# Fitting a minibinder to a ketosteroid isomerase-like enzyme

This site on a ketosteroid isomerase-like enzyme from Actinomycetota poses a mixed chemical problem. A helix rich in alanine and aromatic residues lies among loops and strands carrying prolines, polar groups and carboxylates. A binder has to cover the nonpolar surface without leaving nearby polar groups buried and unpaired.

Target sequence: MSDTALATEAAVHHAHEAYLDAINSNDVARFLATVTDDIVFLPPNSEPITGKGAVGPWVAAYFEAVQTVWSKTTVELVVADGLAYEWYRYQVVDSPRDGGEPTTDKGNGVNIYRPDADGAWSVWRDIWSAAS

Starting minibinder, 94 residues: GEERFRRTLEDLARRDPAVATLALGALVIFDSATPEARREFFRRFPDFERELEEVLRAFESGADEEEARRAFRALFRRLYRGFFFPDRYDDRRR

A model of the two together, with the target as the first chain:
Amino acid sequence: MSDTALATEAAVHHAHEAYLDAINSNDVARFLATVTDDIVFLPPNSEPITGKGAVGPWVAAYFEAVQTVWSKTTVELVVADGLAYEWYRYQVVDSPRDGGEPTTDKGNGVNIYRPDADGAWSVWRDIWSAAS
Amino acid sequence: GEERFRRTLEDLARRDPAVATLALGALVIFDSATPEARREFFRRFPDFERELEEVLRAFESGADEEEARRAFRALFRRLYRGFFFPDRYDDRRR
Repeated sequence: MSDTALATEAAVHHAHEAYLDAINSNDVARFLATVTDDIVFLPPNSEPITGKGAVGPWVAAYFEAVQTVWSKTTVELVVADGLAYEWYRYQVVDSPRDGGEPTTDKGNGVNIYRPDADGAWSVWRDIWSAAS
Repeated sequence: GEERFRRTLEDLARRDPAVATLALGALVIFDSATPEARREFFRRFPDFERELEEVLRAFESGADEEEARRAFRALFRRLYRGFFFPDRYDDRRR
């Protein structure tokens, strides 16, 4: 494995942690800073949600409705020129902001990362499904 | 139907920032759902549109807006979970 490949994997792991930390901050601006402008979400039972203009309002509503805590485990990471693929397993606990029963969900997802012009890696695609 | 449901969300999107945030997110979820997911959602939650309209009326009347806001957050959670975690969600009760 070349030194460039090791540095790229480290940068992608940093992007994974930044994205997870931003989600767990429940802060929309922090979240949007970790994704590309042309982000696409592929949630279950949904057509693609494309761009920050759609993903932003979706995430903002989610954070407004619940306090969410995600844990993710990288199952597989493959880095190629200009892209990184990550298969993750997740658990999420959502606590209603007005009280009520928390919910717990588990599943699998795929993140695709791309570097920006400054060399920082961001989430370009996030695809997931529940494994309940 | 769906057009009336969207109009209700659009009207809610003109309220205070927290309500508008929820309404805009709900529009994204609903408009991004497959036709099959929309049909299944209304089948599972036949009173959802009426409950949403009741929330809107509470804001239009000015009555207890904080209670209406809490009710809308609960409706949004049901919407989100109903579209993204359909029948498979119920297995957690075993």

Every complex described here is a model, and every binding outcome is a prediction drawn from it, not a measurement.

At the start, binder helix 2 meets the target through T21, L22, V28, I29 and S32. Helix 5 contributes R70, R73, F76, R77, Y80, R81, F83 and F84, followed by loop residue F85. All mutations are in the binder, and each design is compared with the working design, the best so far.

## A18I and D90P

With A18I and D90P, predicted affinity falls sharply. A18 in helix 2 grazes target E64, whereas I18 has no stable contact, nor does position 90 in either form. The binder shifts, and its L22 loses target A61 and A65. Added bulk or a proline in helix 6 could be responsible, but the contacts do not say which. The starting sequence stays the working design.

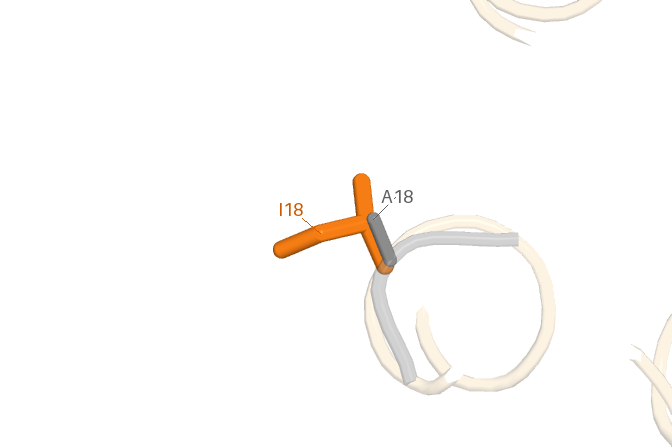
A18I, with the old binder laid onto the new pose, shows the old side chain in gray and the new in orange; target residues, otherwise blue, are too distant to appear. The close-ups each come from a single predicted structure, whose polar contacts are dashed; the description keeps to bonds found in a majority of the models.

## V28G and T34H

The V28G and T34H design is far inferior by the score. V28 sits against target I49, A54 and W58, and glycine gives up all of this. In the loop, H34 gains a hydrogen bond to target E47, but binder Y80 loses target W58. The lost nonpolar cover, perhaps with a loosened helix, probably outweighs the new bond.

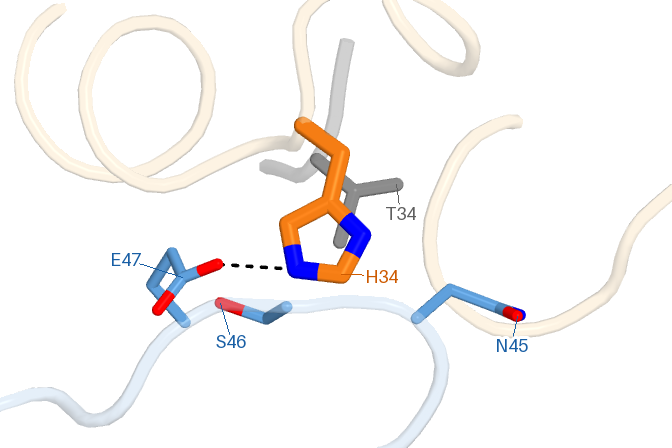
T34H beside target N45, S46 and E47.

## Y80F and F83I

Y80F with F83I makes binding much less likely, by the model. Beforehand, Y80 rests on target W58 and Y62, and the F83 backbone hydrogen-bonds to target N45. The variant cannot be placed reliably, so contacts cannot apportion the loss between these helix 5 mutations.

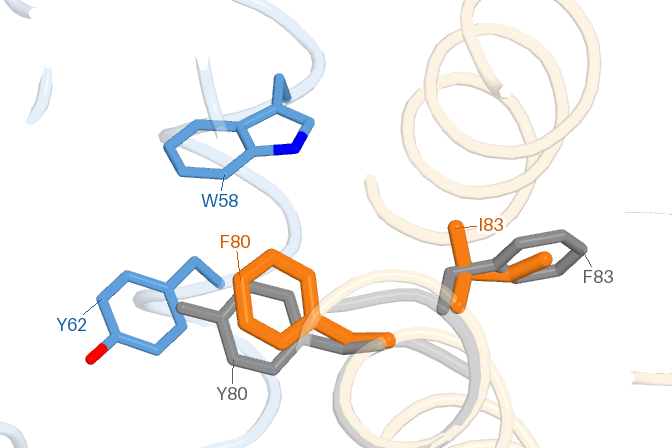
Y80F and F83I, laid onto the earlier pose, with target W58 and Y62.

## A18V and S32A

Predicted affinity decreases greatly with A18V and S32A, and no dependable complex emerges. S32 touches target I49 and hydrogen-bonds through its backbone to target S46 and E47. Alanine could in principle keep those bonds, and A18 is peripheral, so the old contacts leave the loss unexplained.

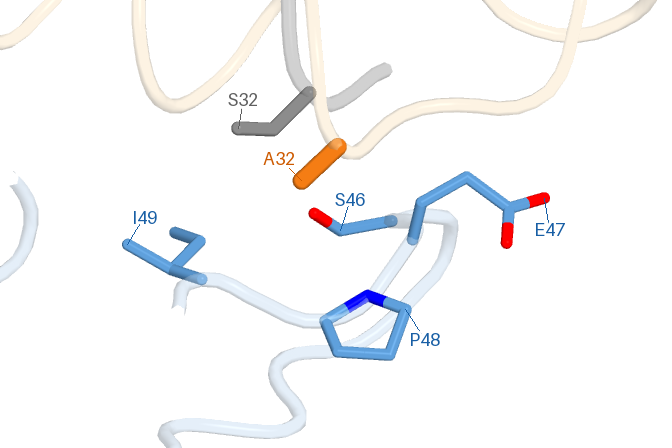
S32A, laid onto the earlier pose, with target S46, E47, P48 and I49.

## A18S and L24E

A18S and L24E leave predicted affinity about level. S18 has no lasting contact, and position 24 only brushes target P57 as either leucine or glutamate. These edges of helix 2 appear to tolerate polar groups. Neither mutation is kept.

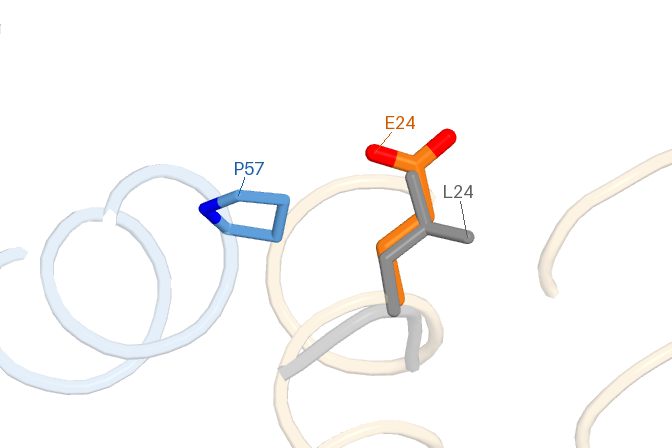
L24E beside target P57.

## V28A and F85D

Together, V28A and F85D are far inferior by the score. No reliable pose results. Alanine shortens the side chain covering target I49, A54 and W58, while aspartate puts negative charge where F85 lay against target D105 and A130. This design alone cannot separate the two.

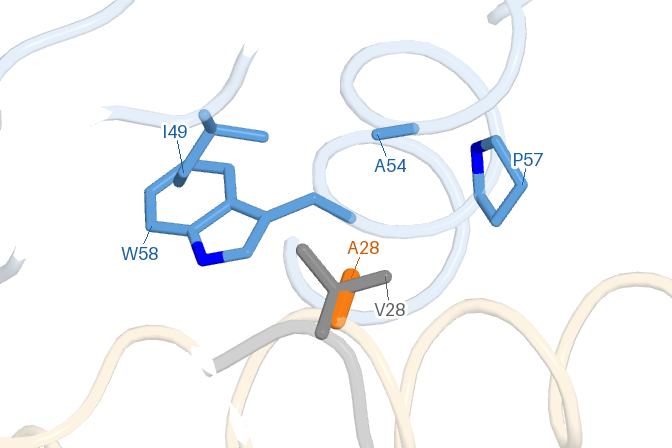
V28A among target I49, A54, P57 and W58.

## R77H and F85Y

The design with R77H and F85Y is about as likely to bind, by the model. H77 keeps target V66 but loses target P96 and the hydrogen bond to the target's A65 backbone. Y85 leaves target D105, reaches target P44 and hydrogen-bonds to target W128. Gains and losses may cancel, and the working design stands.

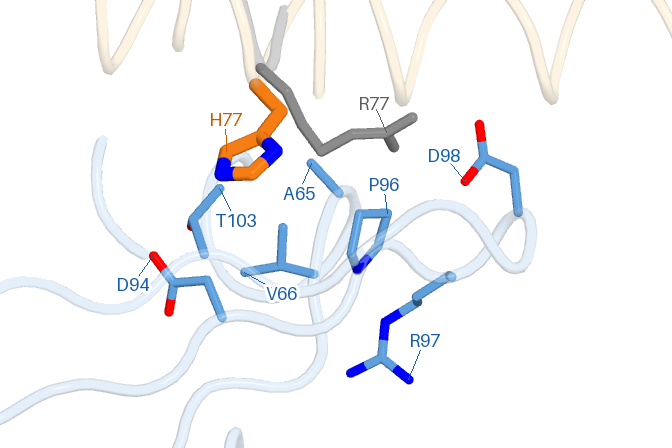
R77H with nearby target residues, including A65, V66, P96 and D98.

## F83W and P86Q

Predicted affinity falls steeply with F83W and P86Q. Both original residues lie by target N45, F83 bonding through its backbone and P86 scarcely reaching it. The variant has no trustworthy placement; a bulky indole or an altered start to helix 6 might disturb this corner.

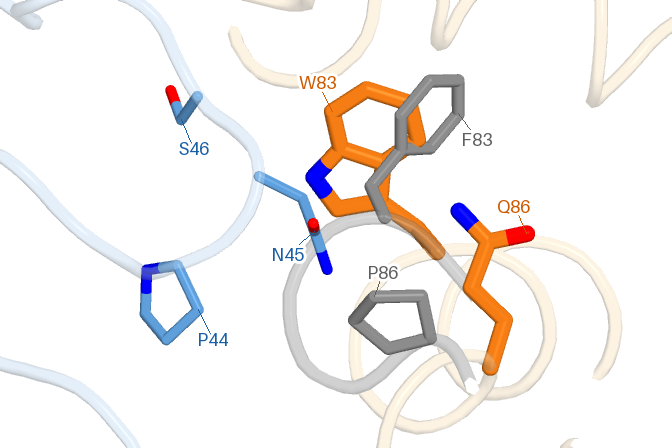
F83W and P86Q beside target P44, N45 and S46.

## A33H and F76E

A33H and F76E make the binder far less likely to bind, by the model, and its pose is unresolved. A33 only skims target N45 and S46, but F76 covers target A61, Y62 and A65. Burying a carboxylate on that nonpolar patch is the likelier cost, though it is not isolated.

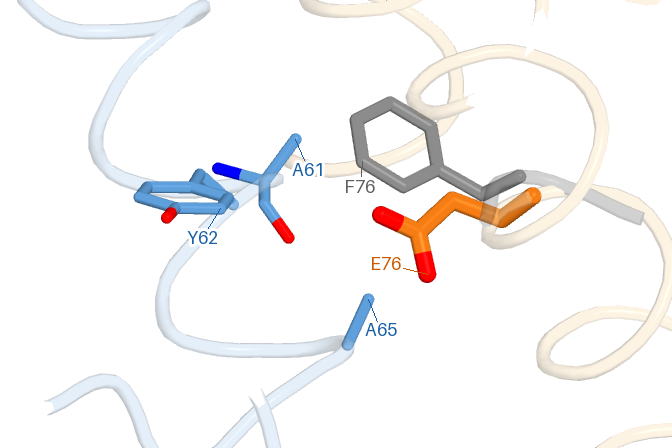
F76E, laid onto the earlier pose, with target A61, Y62 and A65.

## F84Y and F85N

With F84Y and F85N, predicted affinity increases. Y84 retains the ring's contacts with target P43, P44 and W58 and adds a hydrogen bond to W58. N85 touches target D105 and A130 only lightly, and binder S32 gains a further hydrogen bond to target S46. Adding a polar partner while preserving aromatic packing plausibly helps, although the mutations are not tested separately. Both enter the working design.

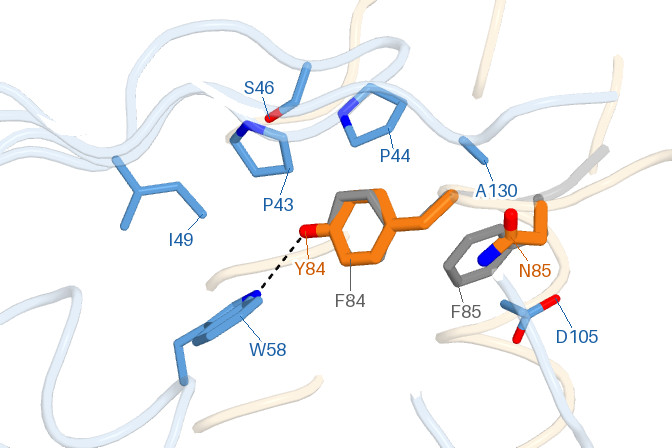
F84Y and F85N with target residues including P43, P44, W58, D105 and A130.

## L22Q and R70N

L22Q and R70N bring a large decrease in predicted affinity. Q22 hydrogen-bonds to target E64 but lacks leucine's contact with target A65, and N70 no longer reaches target D98. The binder shifts, with its T21 leaving target A60. An added hydrogen bond seems a poor trade for nonpolar fit and arginine's reach.

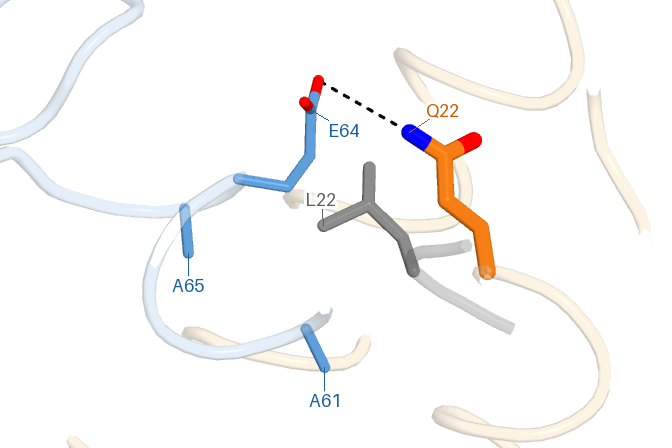
L22Q beside target A61, E64 and A65.

## A18L and L22E

By the score, A18L with L22E is far inferior, and the model settles on no pose. E22 would put a carboxylate where leucine meets target E64 and A65, suggesting repulsion. A larger nonpolar residue at binder position 18 again accompanies a loss, always with a second mutation present.

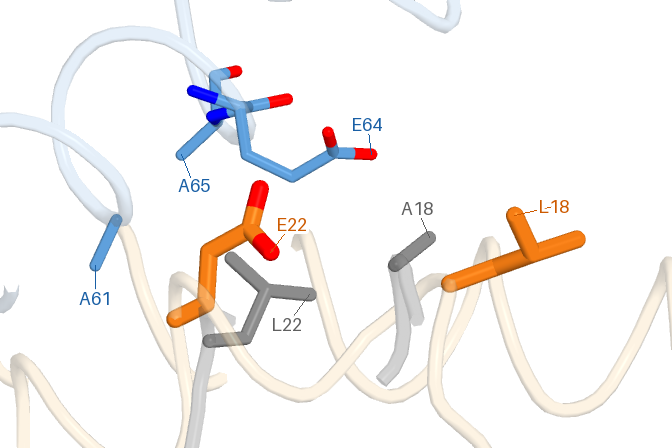
L22E and A18L, laid onto the earlier pose, with target A61, E64 and A65.

## F76L and R81V

Predicted affinity falls a long way with F76L and R81V. L76 contacts target A61 and E64 but misses Y62 and A65. V81 gives up both target T103 and the salt bridge to target D105. Either shortening could weaken the modelled grip of helix 5.

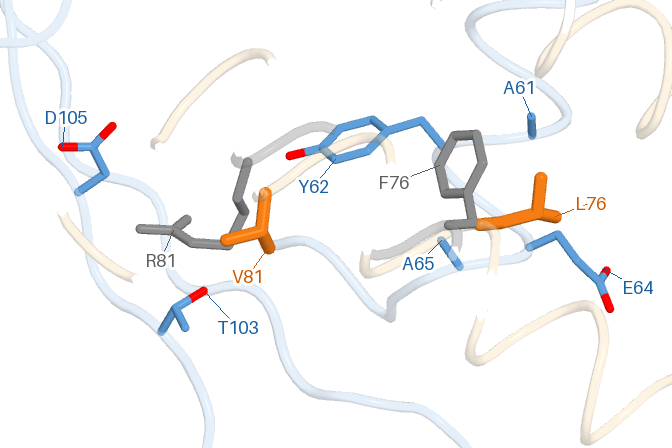
F76L and R81V with target A61, Y62, E64, A65, T103 and D105.

## R70K and Y80F

The R70K and Y80F design is much less likely to bind, by the model. K70 loses target D98, and the binder adopts a different pose, with F80 on target V78, A80, L83 and Y85 instead of W58 and Y62. Both designs containing Y80F fare badly, hinting that the hydroxyl helps specify the pose.

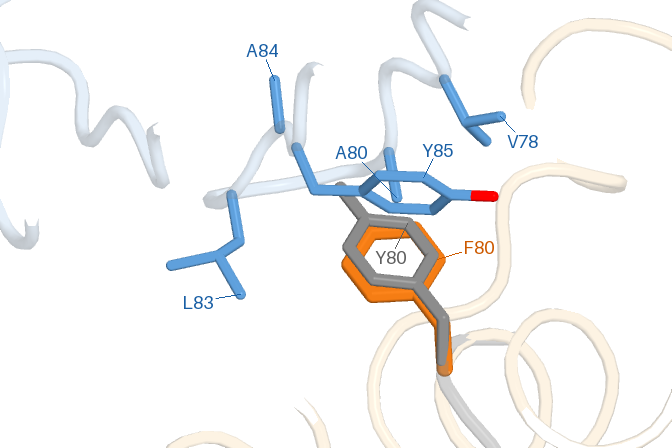
Y80F, with the old binder laid onto the new pose, near target V78, A80, L83, A84 and Y85.

## S32W and N85H

S32W and N85H decrease predicted affinity heavily, leaving no credible complex. S32 fits closely against target S46 and E47, where tryptophan would remove the hydroxyl and probably crowd the backbone bonds. N85 has little contact to lose, making position 32 the stronger suspect.

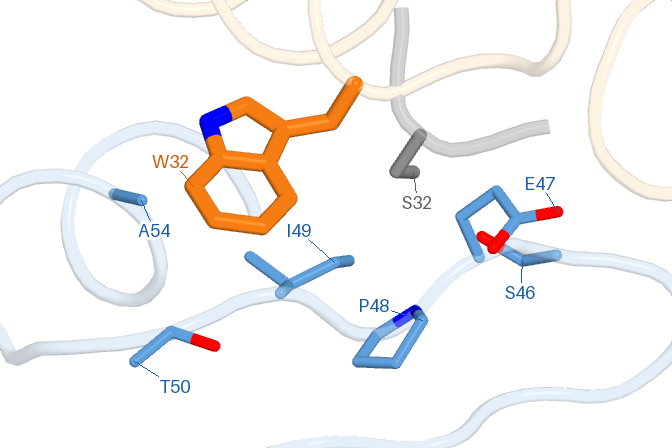
S32W with target residues including S46, E47, P48 and I49.

## F83M and N85D

F83M with N85D is roughly equal by the score and is not kept. M83 loses the backbone bond to target N45, and D85 sits near the like charge of target D105. Tolerance of aspartate here points to V28A as the likelier cause of the earlier V28A and F85D loss.

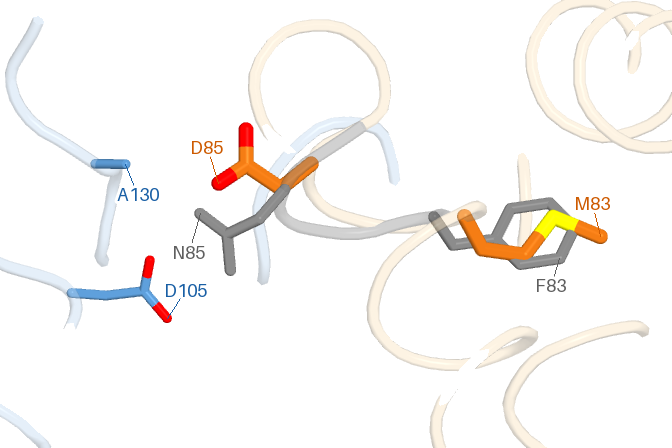
N85D and F83M with target D105 and A130.

## I29A and R92K

With I29A and R92K, predicted affinity decreases. I29 lies against target W58, which alanine hardly reaches, while position 92 makes no stable contact in either form. Thinner cover of the tryptophan is the probable cause.

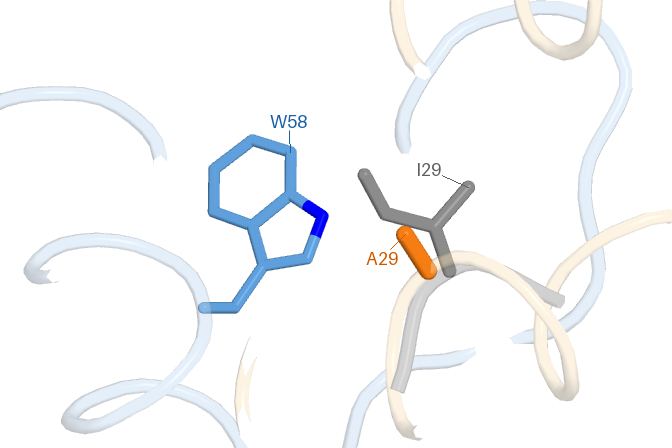
I29A beside target W58.

## F83I and R88F

Predicted affinity rises with F83I and R88F. I83 preserves the backbone bond to target N45. In helix 6, R88 had a hydrogen bond to the target's T104 backbone and a salt bridge to target D105; F88 instead rests on target T103. Binder T34 gains a backbone bond to target N45 and contact with S46, while binder I29 loses target W58. Closer seating on the target loop may explain the gain, but neither mutation can be credited alone. Both are kept, and the presence of I83 here further implicates Y80F in their earlier pairing.

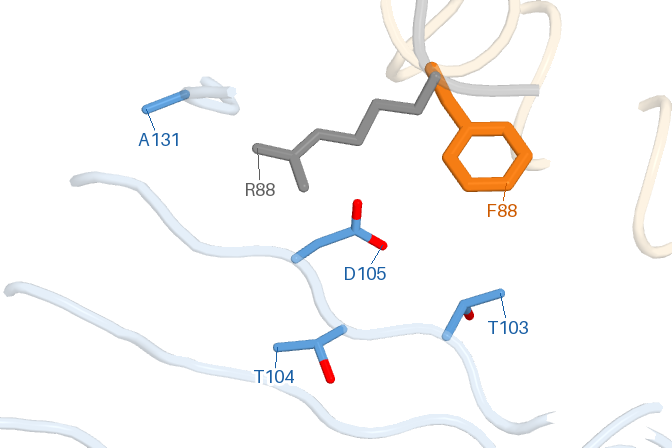
R88F with target T103, T104, D105 and A131.

## The resulting design

The best design overall carries F83I, F84Y, F85N and R88F. It is far superior to the start by the score, and its interface is predicted with confidence.

Final sequence: GEERFRRTLEDLARRDPAVATLALGALVIFDSATPEARREFFRRFPDFERELEEVLRAFESGADEEEARRAFRALFRRLYRGIYNPDFYDDRRR

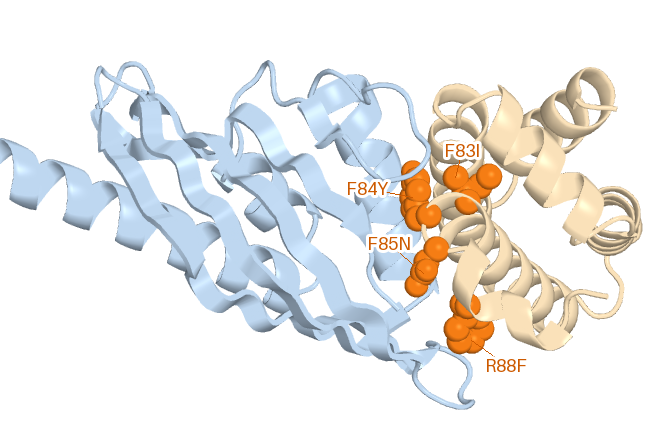
The whole final complex, with the target pale blue, the binder pale orange and the side chains that differ from the start as orange spheres.

## What this target wants from a binder

The predictions favor a nonpolar centre over the target helix, although paired mutations make each positional preference an inference. Binder F76 and Y80 supply rings for target W58, A61, Y62 and A65, while binder L22 and V28 add aliphatic bulk. At binder position 84, tyrosine both covers target P43 and P44 and hydrogen-bonds to W58.

Around that centre, the predictions favor a small serine at binder position 32 against the target loop. Long arginines at binder positions 70, 73, 77 and 81 reach the target's acidic E64, D98 and D105. Isoleucine at 83 and phenylalanine at 88 suit the binder together, and its position 85 accepts varied side chains, with N85 finally hydrogen-bonding to target D105.

In the binder, the predictions argue against shrinking V28, I29, F76 or R81, placing carboxylates at 22 or 76, adding nonpolar bulk at 18 or 32, and removing the Y80 hydroxyl. An extra hydrogen bond appears most useful when the packing around it survives.